# Antibody Fv variants against a ketosteroid isomerase-related protein

A tryptophan on one of the target's helices is the landmark of this site, with charged and polar side chains around it and a partly hydrophobic loop nearby. The target is a ketosteroid isomerase-related protein from Nitratireductor, possibly a single domain of it, and the binder is an antibody Fv. All structures and binding effects here are computed predictions, not experimental measurements.

Target sequence: MSQLETRSLVERFLTALNAADWDAATTLVAEDAAIDLPGEERVIGADKLHWYLGQTGRQYRFHVSDLEILVSESGVRAAAEFTLTRNYVDSSDLPEQIRGQSVALQGAIMFEVDDGKITRMTRYERPAE

Starting heavy and light chains: VH: EVQLVESGGGVVQPGGSLRLSCAASGFTFSDYPMSWIRQAPGKGLEWVSGIEDDGLFAYYRDSVKGRFTISRDNSRKTLYLQMNSLRAEDTAVYYCARLPSSGISSGNEAYWGQGTTVTVSS VL: DIVMTQTPLSLPVTPGEPASISCRSNQDLSRGRPYSSLEWYLQKPGQSPRLLIYKGSNRASGVPDRFSGSGAGTDFTLRISRVEAEDVGVYYCMQQYLPPLTFGQGTKVDIK

Folding the sequences together gives this model.
């Protein structure tokens, strides 16, 4: 993978996420990809990611902004830094404290890529100030 | 009134194939993901497969992956399960289900059909 | 896969008395979510399952208020404040946190 190919892959993945197009996002992910989310055990599979995105989309809409993508010399690793905004739905199924609220935080994802697919995603976050 | 009616069960030999159908009525079928859940005689409930509301993404338990295919026809309000390479352990009552929290709207309801029986024996 | 473990597997009850069923998962069912992805079902003899509780603690439409769900993380409880004869059947917990979706083994509730 060239540096340009890896950058394009990460950009397409994050663009699909911002469009809430989970099918497009997961087609860029290897079937057996490792998925690490903050505070969770690693899960294996693009199907796990697709399920996760669908379930979280019932709770909030999210938007990635202030995007900066860094690619390793070899092109096999990349990082994205961003602001993640979550706009929670106004639903009685949610705790009253977050209903309709907007929460922003700083995040990053570390990527490994191979053969035109994302093979690992590890997400980190801290609260925005 | 919401109804889910399964059909297509029967007796088949090991290695055989069977196609289950589930006719849905009384709700906007295309708004909801759907599932197949089975129960072997005298055993507990076992989720088999699920499909997204638009039919473009499906999920399977490992033991059926590659042998079973879930699909849907939203214009006909029908859910399907194509079962190939059937084994004795696939013998069960198969339920069509709409699970809670499975759509965009409030998820305080679940609906199950009455089930259709699949028996795999020589 | 997420493993759901119910206790007890058999629960003889006396009408009018309370009953509790425990469900434990090997993974947190609420991480990154404002609710637990945990449901309770009752399957009466010869019938399809009926939803009792969704999202860990929310009572489904038409379910009597003697049924309640509680718990968070990995430990969940279904309580029946006063058991009635119609409550006989097999109770299942189920997780919707990650596929494959999985059920507990079931708890058979019978009148003594």

Numbering runs sequentially along each chain, not by an antibody convention. At the start, light CDR-L3 and heavy CDR-H2 meet the target helix bearing D47, K48, H50 and W51. Light CDR-L1 stretches from target E40 past Q55 and Q59 to the loop at L94 and P95, while heavy CDR-H3 reaches target R58 and D93. Each variant is made from, and compared with, the best design so far, called the incumbent.

Variant 1. Light L101W, in CDR-L3, makes the modelled interaction much weaker. The leucine rests against target W51, and with tryptophan in its place the Fv has no reliable placement. A second bulky indole probably does not fit in a space that suits a smaller aliphatic side chain. The starting design stays the incumbent.

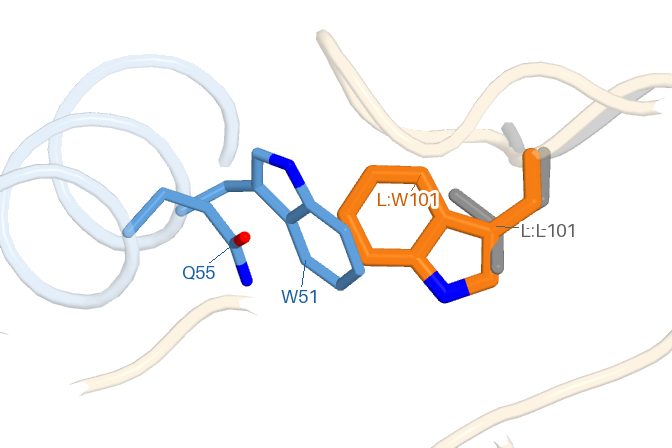
Light L101W near target W51 and Q55, overlaid on the earlier design's pose, with the old side chain gray, the new one orange and target residues blue. In every panel, a dashed line is a polar contact in that particular model; the text follows the consensus of the predictions, so the two can differ.

Variant 2. Heavy Y59I, light Q96M and light Y97W together give a poorer predicted binder, and are dropped. In the incumbent, heavy Y59 lies against target D47 and W51 and hydrogen-bonds to H50 and the W51 backbone. Light Q96 and Y97 bond to target W51 through their backbones, and Y97 also bonds to target E40. The variant's pose is uncertain. Losing both tyrosine hydroxyls is a plausible cause, but no single replacement can be blamed.

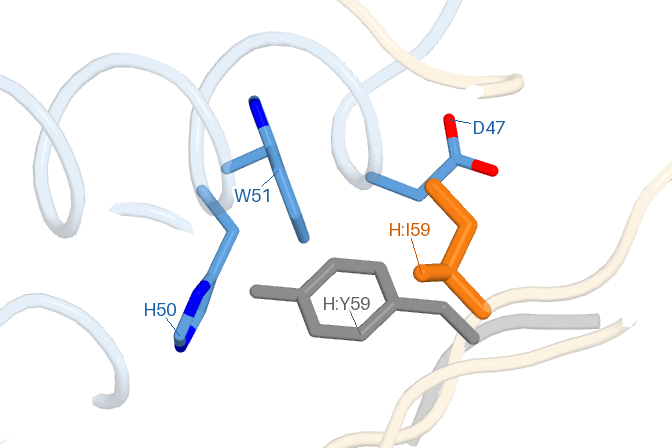
Heavy Y59I with target D47, H50 and W51.

Variant 3. The calculation strongly disfavors the combination of heavy L56I, light R33Y and light P100V. Originally, heavy L56 only grazes target D23, light P100 grazes target K48, and light R33 lies along target Q55 and Q59. No dependable complex emerges after the change. A rigid ring may fit poorly where the flexible arginine sat, or CDR-L3 may need its proline for shape. The incumbent stands.

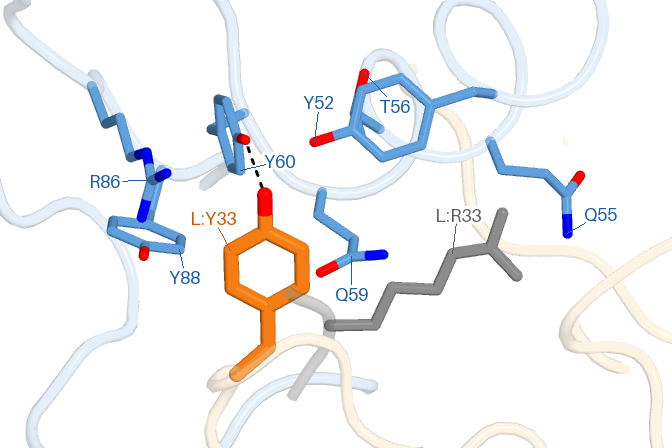
Light R33Y among target Y52, Q55, T56, Q59, Y60, R86 and Y88.

Variant 4. With heavy G103D, light Y97N and light P99N, the modelled interaction gets far weaker, and none is kept. Heavy G103 has a backbone hydrogen bond to target R58, light Y97 bonds to target E40 and W51, and light P99 sits against target K48 and W51, its backbone bonding to K48. The variant cannot be placed with confidence. The asparagines may offer too little nonpolar surface, and aspartate may restrict a CDR-H3 turn that glycine allows.

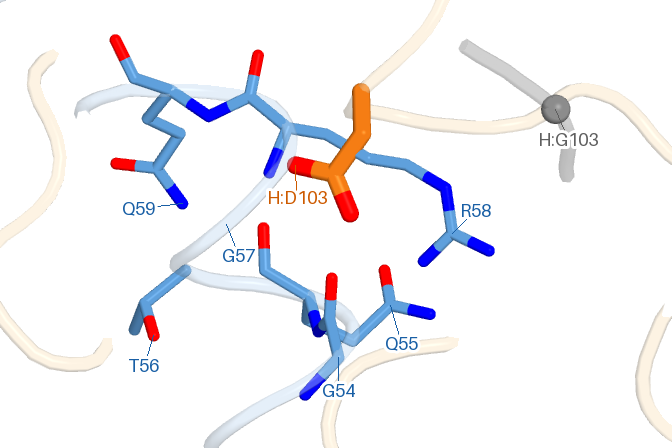
Heavy G103D, overlaid on the earlier design's pose, beside the target stretch from G54 to Q59, including R58.

Variant 5. Heavy L56N, light P34L and light P99L leave predicted binding about the same. Heavy position 56 remains at the fringe of target D23. Light L34 keeps the proline's contacts with target L94, P95 and I98 and trades Q59 for Y88. Light L99 still touches target W51 but gives up K48, as does the neighboring light L98. Contact with target E40 shifts toward light Y97 and away from light R31. Gains and losses may cancel, and the incumbent is unchanged.

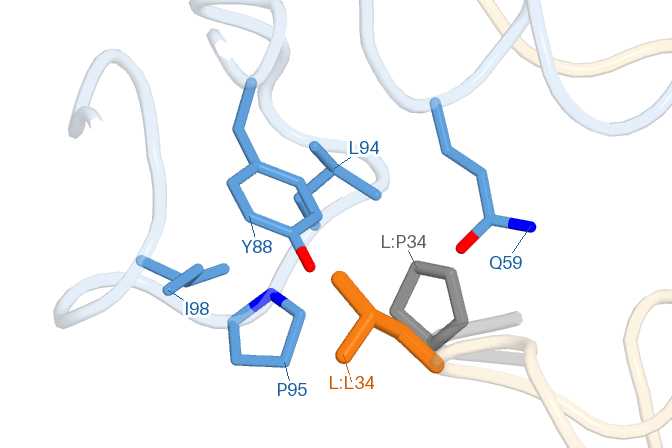
Light P34L with target Q59, Y88, L94, P95 and I98.

Variant 6. Combining heavy E52L, heavy G103D and light R31L yields a much poorer predicted binder, which is set aside. In the incumbent, heavy E52 touches target H50, heavy G103 bonds to target R58, and light R31 lies over target G39 and E40 with a hydrogen bond to the G39 backbone. The new pose is unreliable. Leucine cannot replace arginine's hydrogen bond or positive charge at this acidic loop, though either heavy replacement could also be responsible.

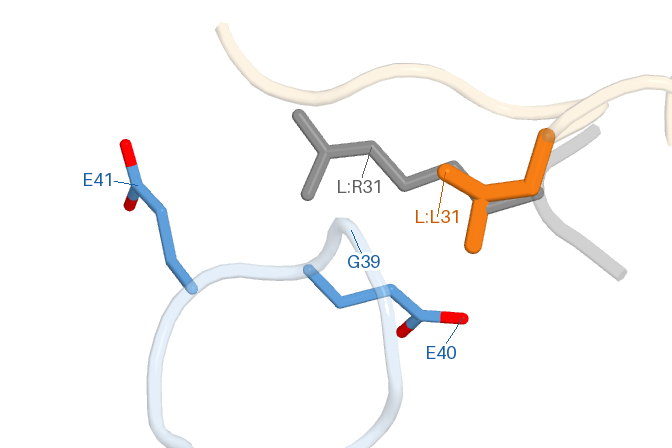
Light R31L, overlaid on the earlier design's pose, next to target G39, E40 and E41.

Variant 7. Heavy D54L alone is strongly disfavored by the calculation and is not kept. The aspartate sits close to target D23, so removing a like charge might be expected to help, yet the Fv no longer settles into a clear position. The contacts do not explain this. The aspartate may support the CDR-H2 turn, or leucine may be ill suited to so polar a spot.

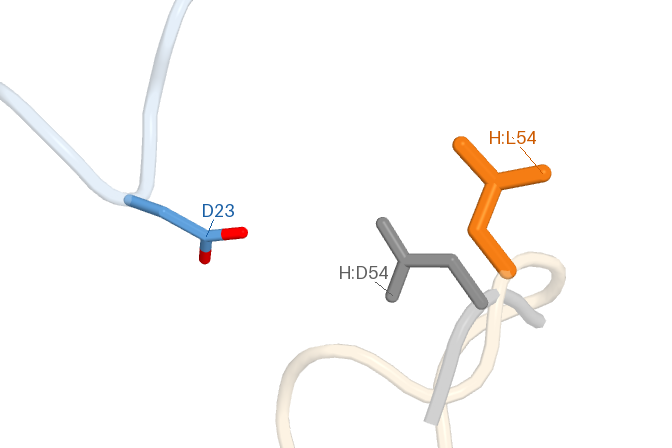
Heavy D54L and target D23.

Variant 8. Light P99I makes the modelled interaction stronger. Isoleucine gives up the proline's backbone hydrogen bond to target K48, but still lies against K48 and W51 and now reaches D47. On the heavy chain, E52 leaves target H50, Y59 leaves target D47, and D54 is no longer close to target D23. Fuller coverage of the helix and less charge repulsion could both contribute. Leucine here, in variant 5, touched only W51, suggesting that the position of the branch matters, although other replacements accompanied it. This variant becomes the incumbent.

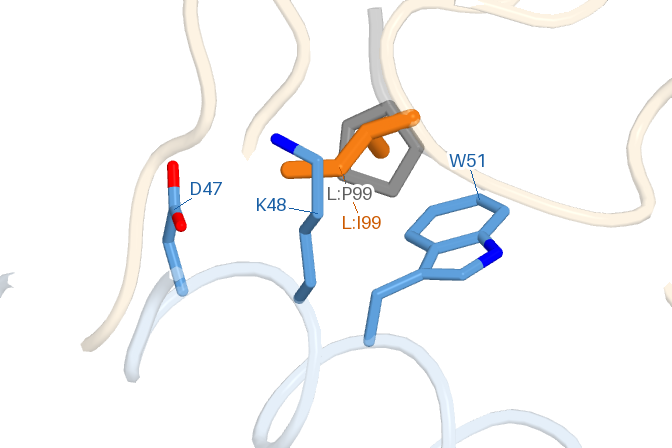
Light P99I against target D47, K48 and W51.

Variant 9. Heavy N108K makes no appreciable difference to predicted binding. Neither asparagine nor lysine at this CDR-H3 position keeps up a contact with the target, so the added charge apparently has no partner. The asparagine is retained.

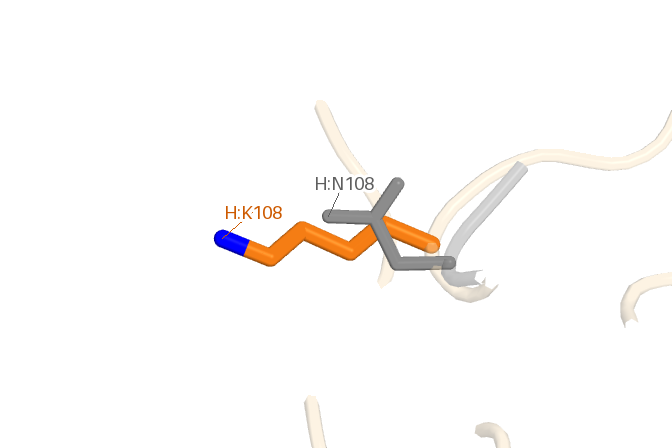
Heavy N108K, with no target residue near enough to be drawn.

Variant 10. The modelled interaction weakens sharply with heavy F57L, heavy G103Y and heavy G107Q, so the incumbent stays. Heavy F57 covers target D47 and H50, while the glycines merely brush the target around D93. No trustworthy pose results. The smaller leucine may cover the helix less well, and larger residues may crowd or reshape CDR-H3. Each variant that replaces heavy G103 has fared badly in the calculation, but always alongside other replacements.

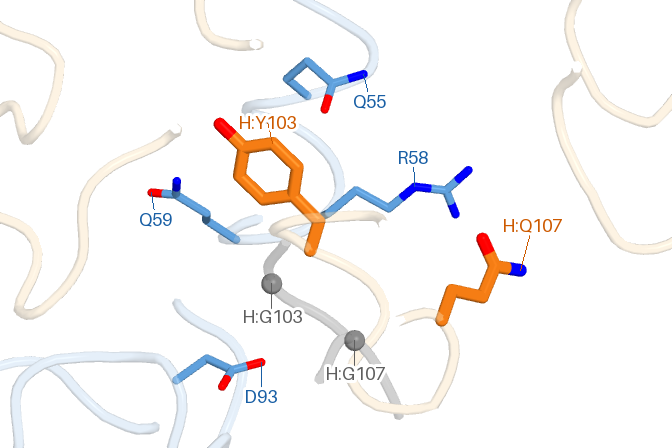
Heavy G103Y and G107Q with target Q55, R58, Q59 and D93.

Variant 11. Light P34L, now on its own, produces a better predicted binder and is carried forward. The proline contacts target L94, P95 and I98, whereas the leucine settles against target Q59 and Y88. Heavy G103 gains a backbone hydrogen bond to target D93, and light R31 loses its close fit against target E40. Leucine's longer reach probably lets it use the aromatic surface of Y88. It made that contact in variant 5 too, where the other replacements may have masked a benefit.

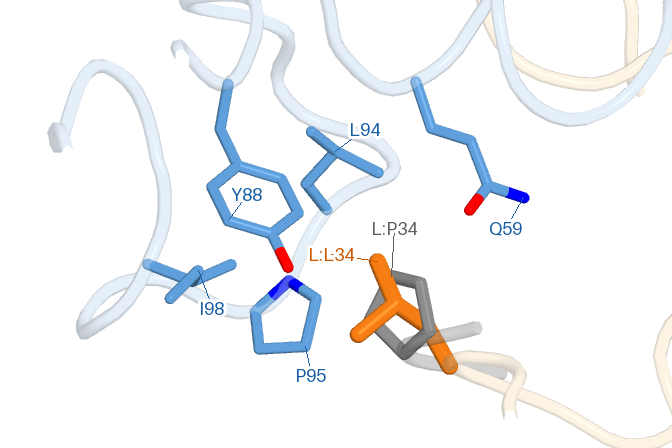
Light P34L beside target Q59, Y88, L94, P95 and I98.

Variant 12. Light Y97L is disfavored by the calculation. The backbone hydrogen bond to target W51 survives, but leucine neither lies against target E40 nor hydrogen-bonds to it as tyrosine does. Light R31 returns to target E40 and light Q96 bonds to target W51, while the contacts from heavy G103 to target D93 and from light L98 to target K48 disappear. A ring that presents a hydroxyl to the carboxylate seems valuable here, and the tyrosine stays.

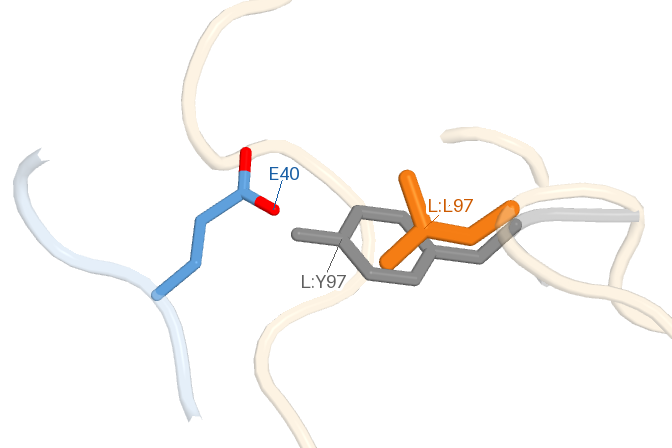
Light Y97L and target E40.

Variant 13. Heavy S102L leaves the modelled interaction essentially level. The serine hydrogen-bonds to target D93, whereas leucine only skims target R58, and the salt bridge from light K55 to target D93 also goes. Renewed contacts from light R31 to target E40 and from light Q96 to target W51 may compensate, or the D93 bonds may contribute little. The incumbent keeps its serine.

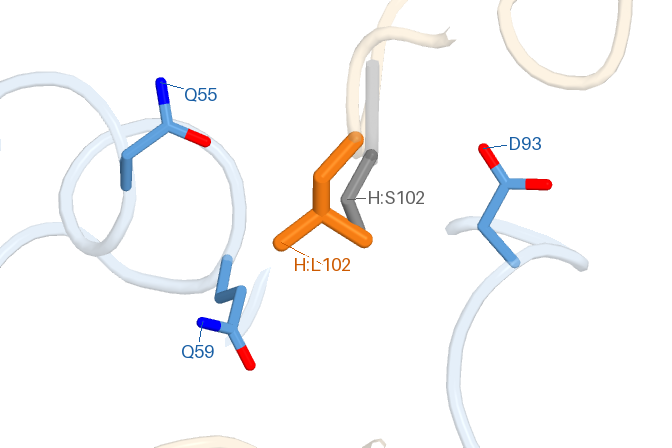
Heavy S102L with target Q55, Q59 and D93.

Variant 14. Light G32F, light R33I and light G56A together strengthen the modelled interaction and are adopted. Light G32 has no lasting contact, but phenylalanine lies against target E40, Y52 and T56 and bonds to Q59 through its backbone. Light R33, which in the incumbent forms a salt bridge with target E40 and touches Y52, gives way to an isoleucine against target Q55. Light position 56, in CDR-L2, makes no steady contact either way. Light R31 regains target E40, and light L34 adds a backbone bond to target Q59. The ring plausibly fills space the arginine vacates, but the gain belongs to the set as a whole.

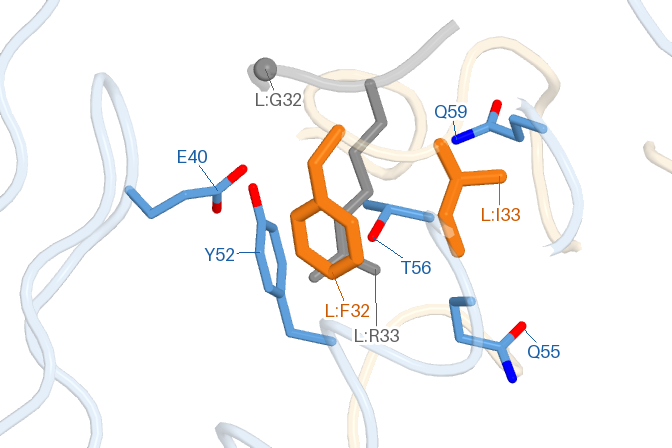
Light G32F and R33I with target E40, Y52, Q55, T56 and Q59.

Variant 14 is the best design overall, a far better predicted binder than the start, with a confidently modelled interface. It carries light G32F, R33I, P34L, G56A and P99I, and its heavy chain is unchanged.

Final heavy and light chains: VH: EVQLVESGGGVVQPGGSLRLSCAASGFTFSDYPMSWIRQAPGKGLEWVSGIEDDGLFAYYRDSVKGRFTISRDNSRKTLYLQMNSLRAEDTAVYYCARLPSSGISSGNEAYWGQGTTVTVSS VL: DIVMTQTPLSLPVTPGEPASISCRSNQDLSRFILYSSLEWYLQKPGQSPRLLIYKASNRASGVPDRFSGSGAGTDFTLRISRVEAEDVGVYYCMQQYLIPLTFGQGTKVDIK

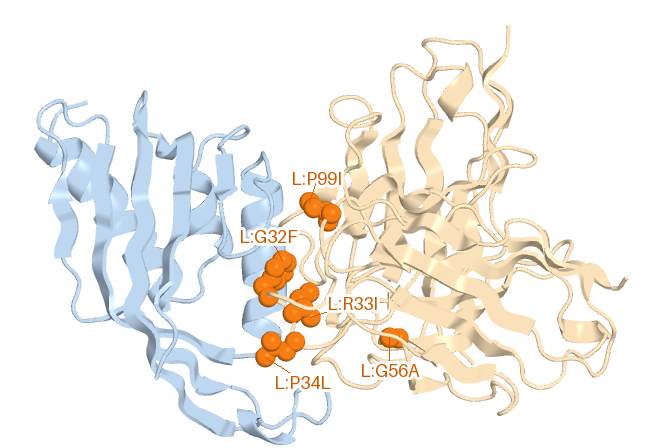
The final complex, with the target pale blue, the binder pale orange and side chains that differ from the start as orange spheres.

The predictions favor medium-sized aliphatic side chains around target W51: isoleucine at light 99, which also covers target D47 and K48, and leucine at light 101. Heavy F57 and Y59 supply aromatic cover for target D47 and H50, with framework heavy K65 forming a salt bridge to D47. At target E40, the calculation prefers tyrosine to leucine at light 97, with light R31 alongside. In CDR-L1 it favors leucine at light 34, which in the final model spans target Y88, L94, P95 and I98, and, as part of a set, phenylalanine at light 32 with isoleucine at light 33. The polar bonds to target D93 appear more negotiable.

The predictions argue against tryptophan at light 101 and against leucine at heavy 54, despite the nearby like charge. More tentatively, since these were changed only in groups, they favor leaving heavy F57, Y59 and G103 and light R31 as they are.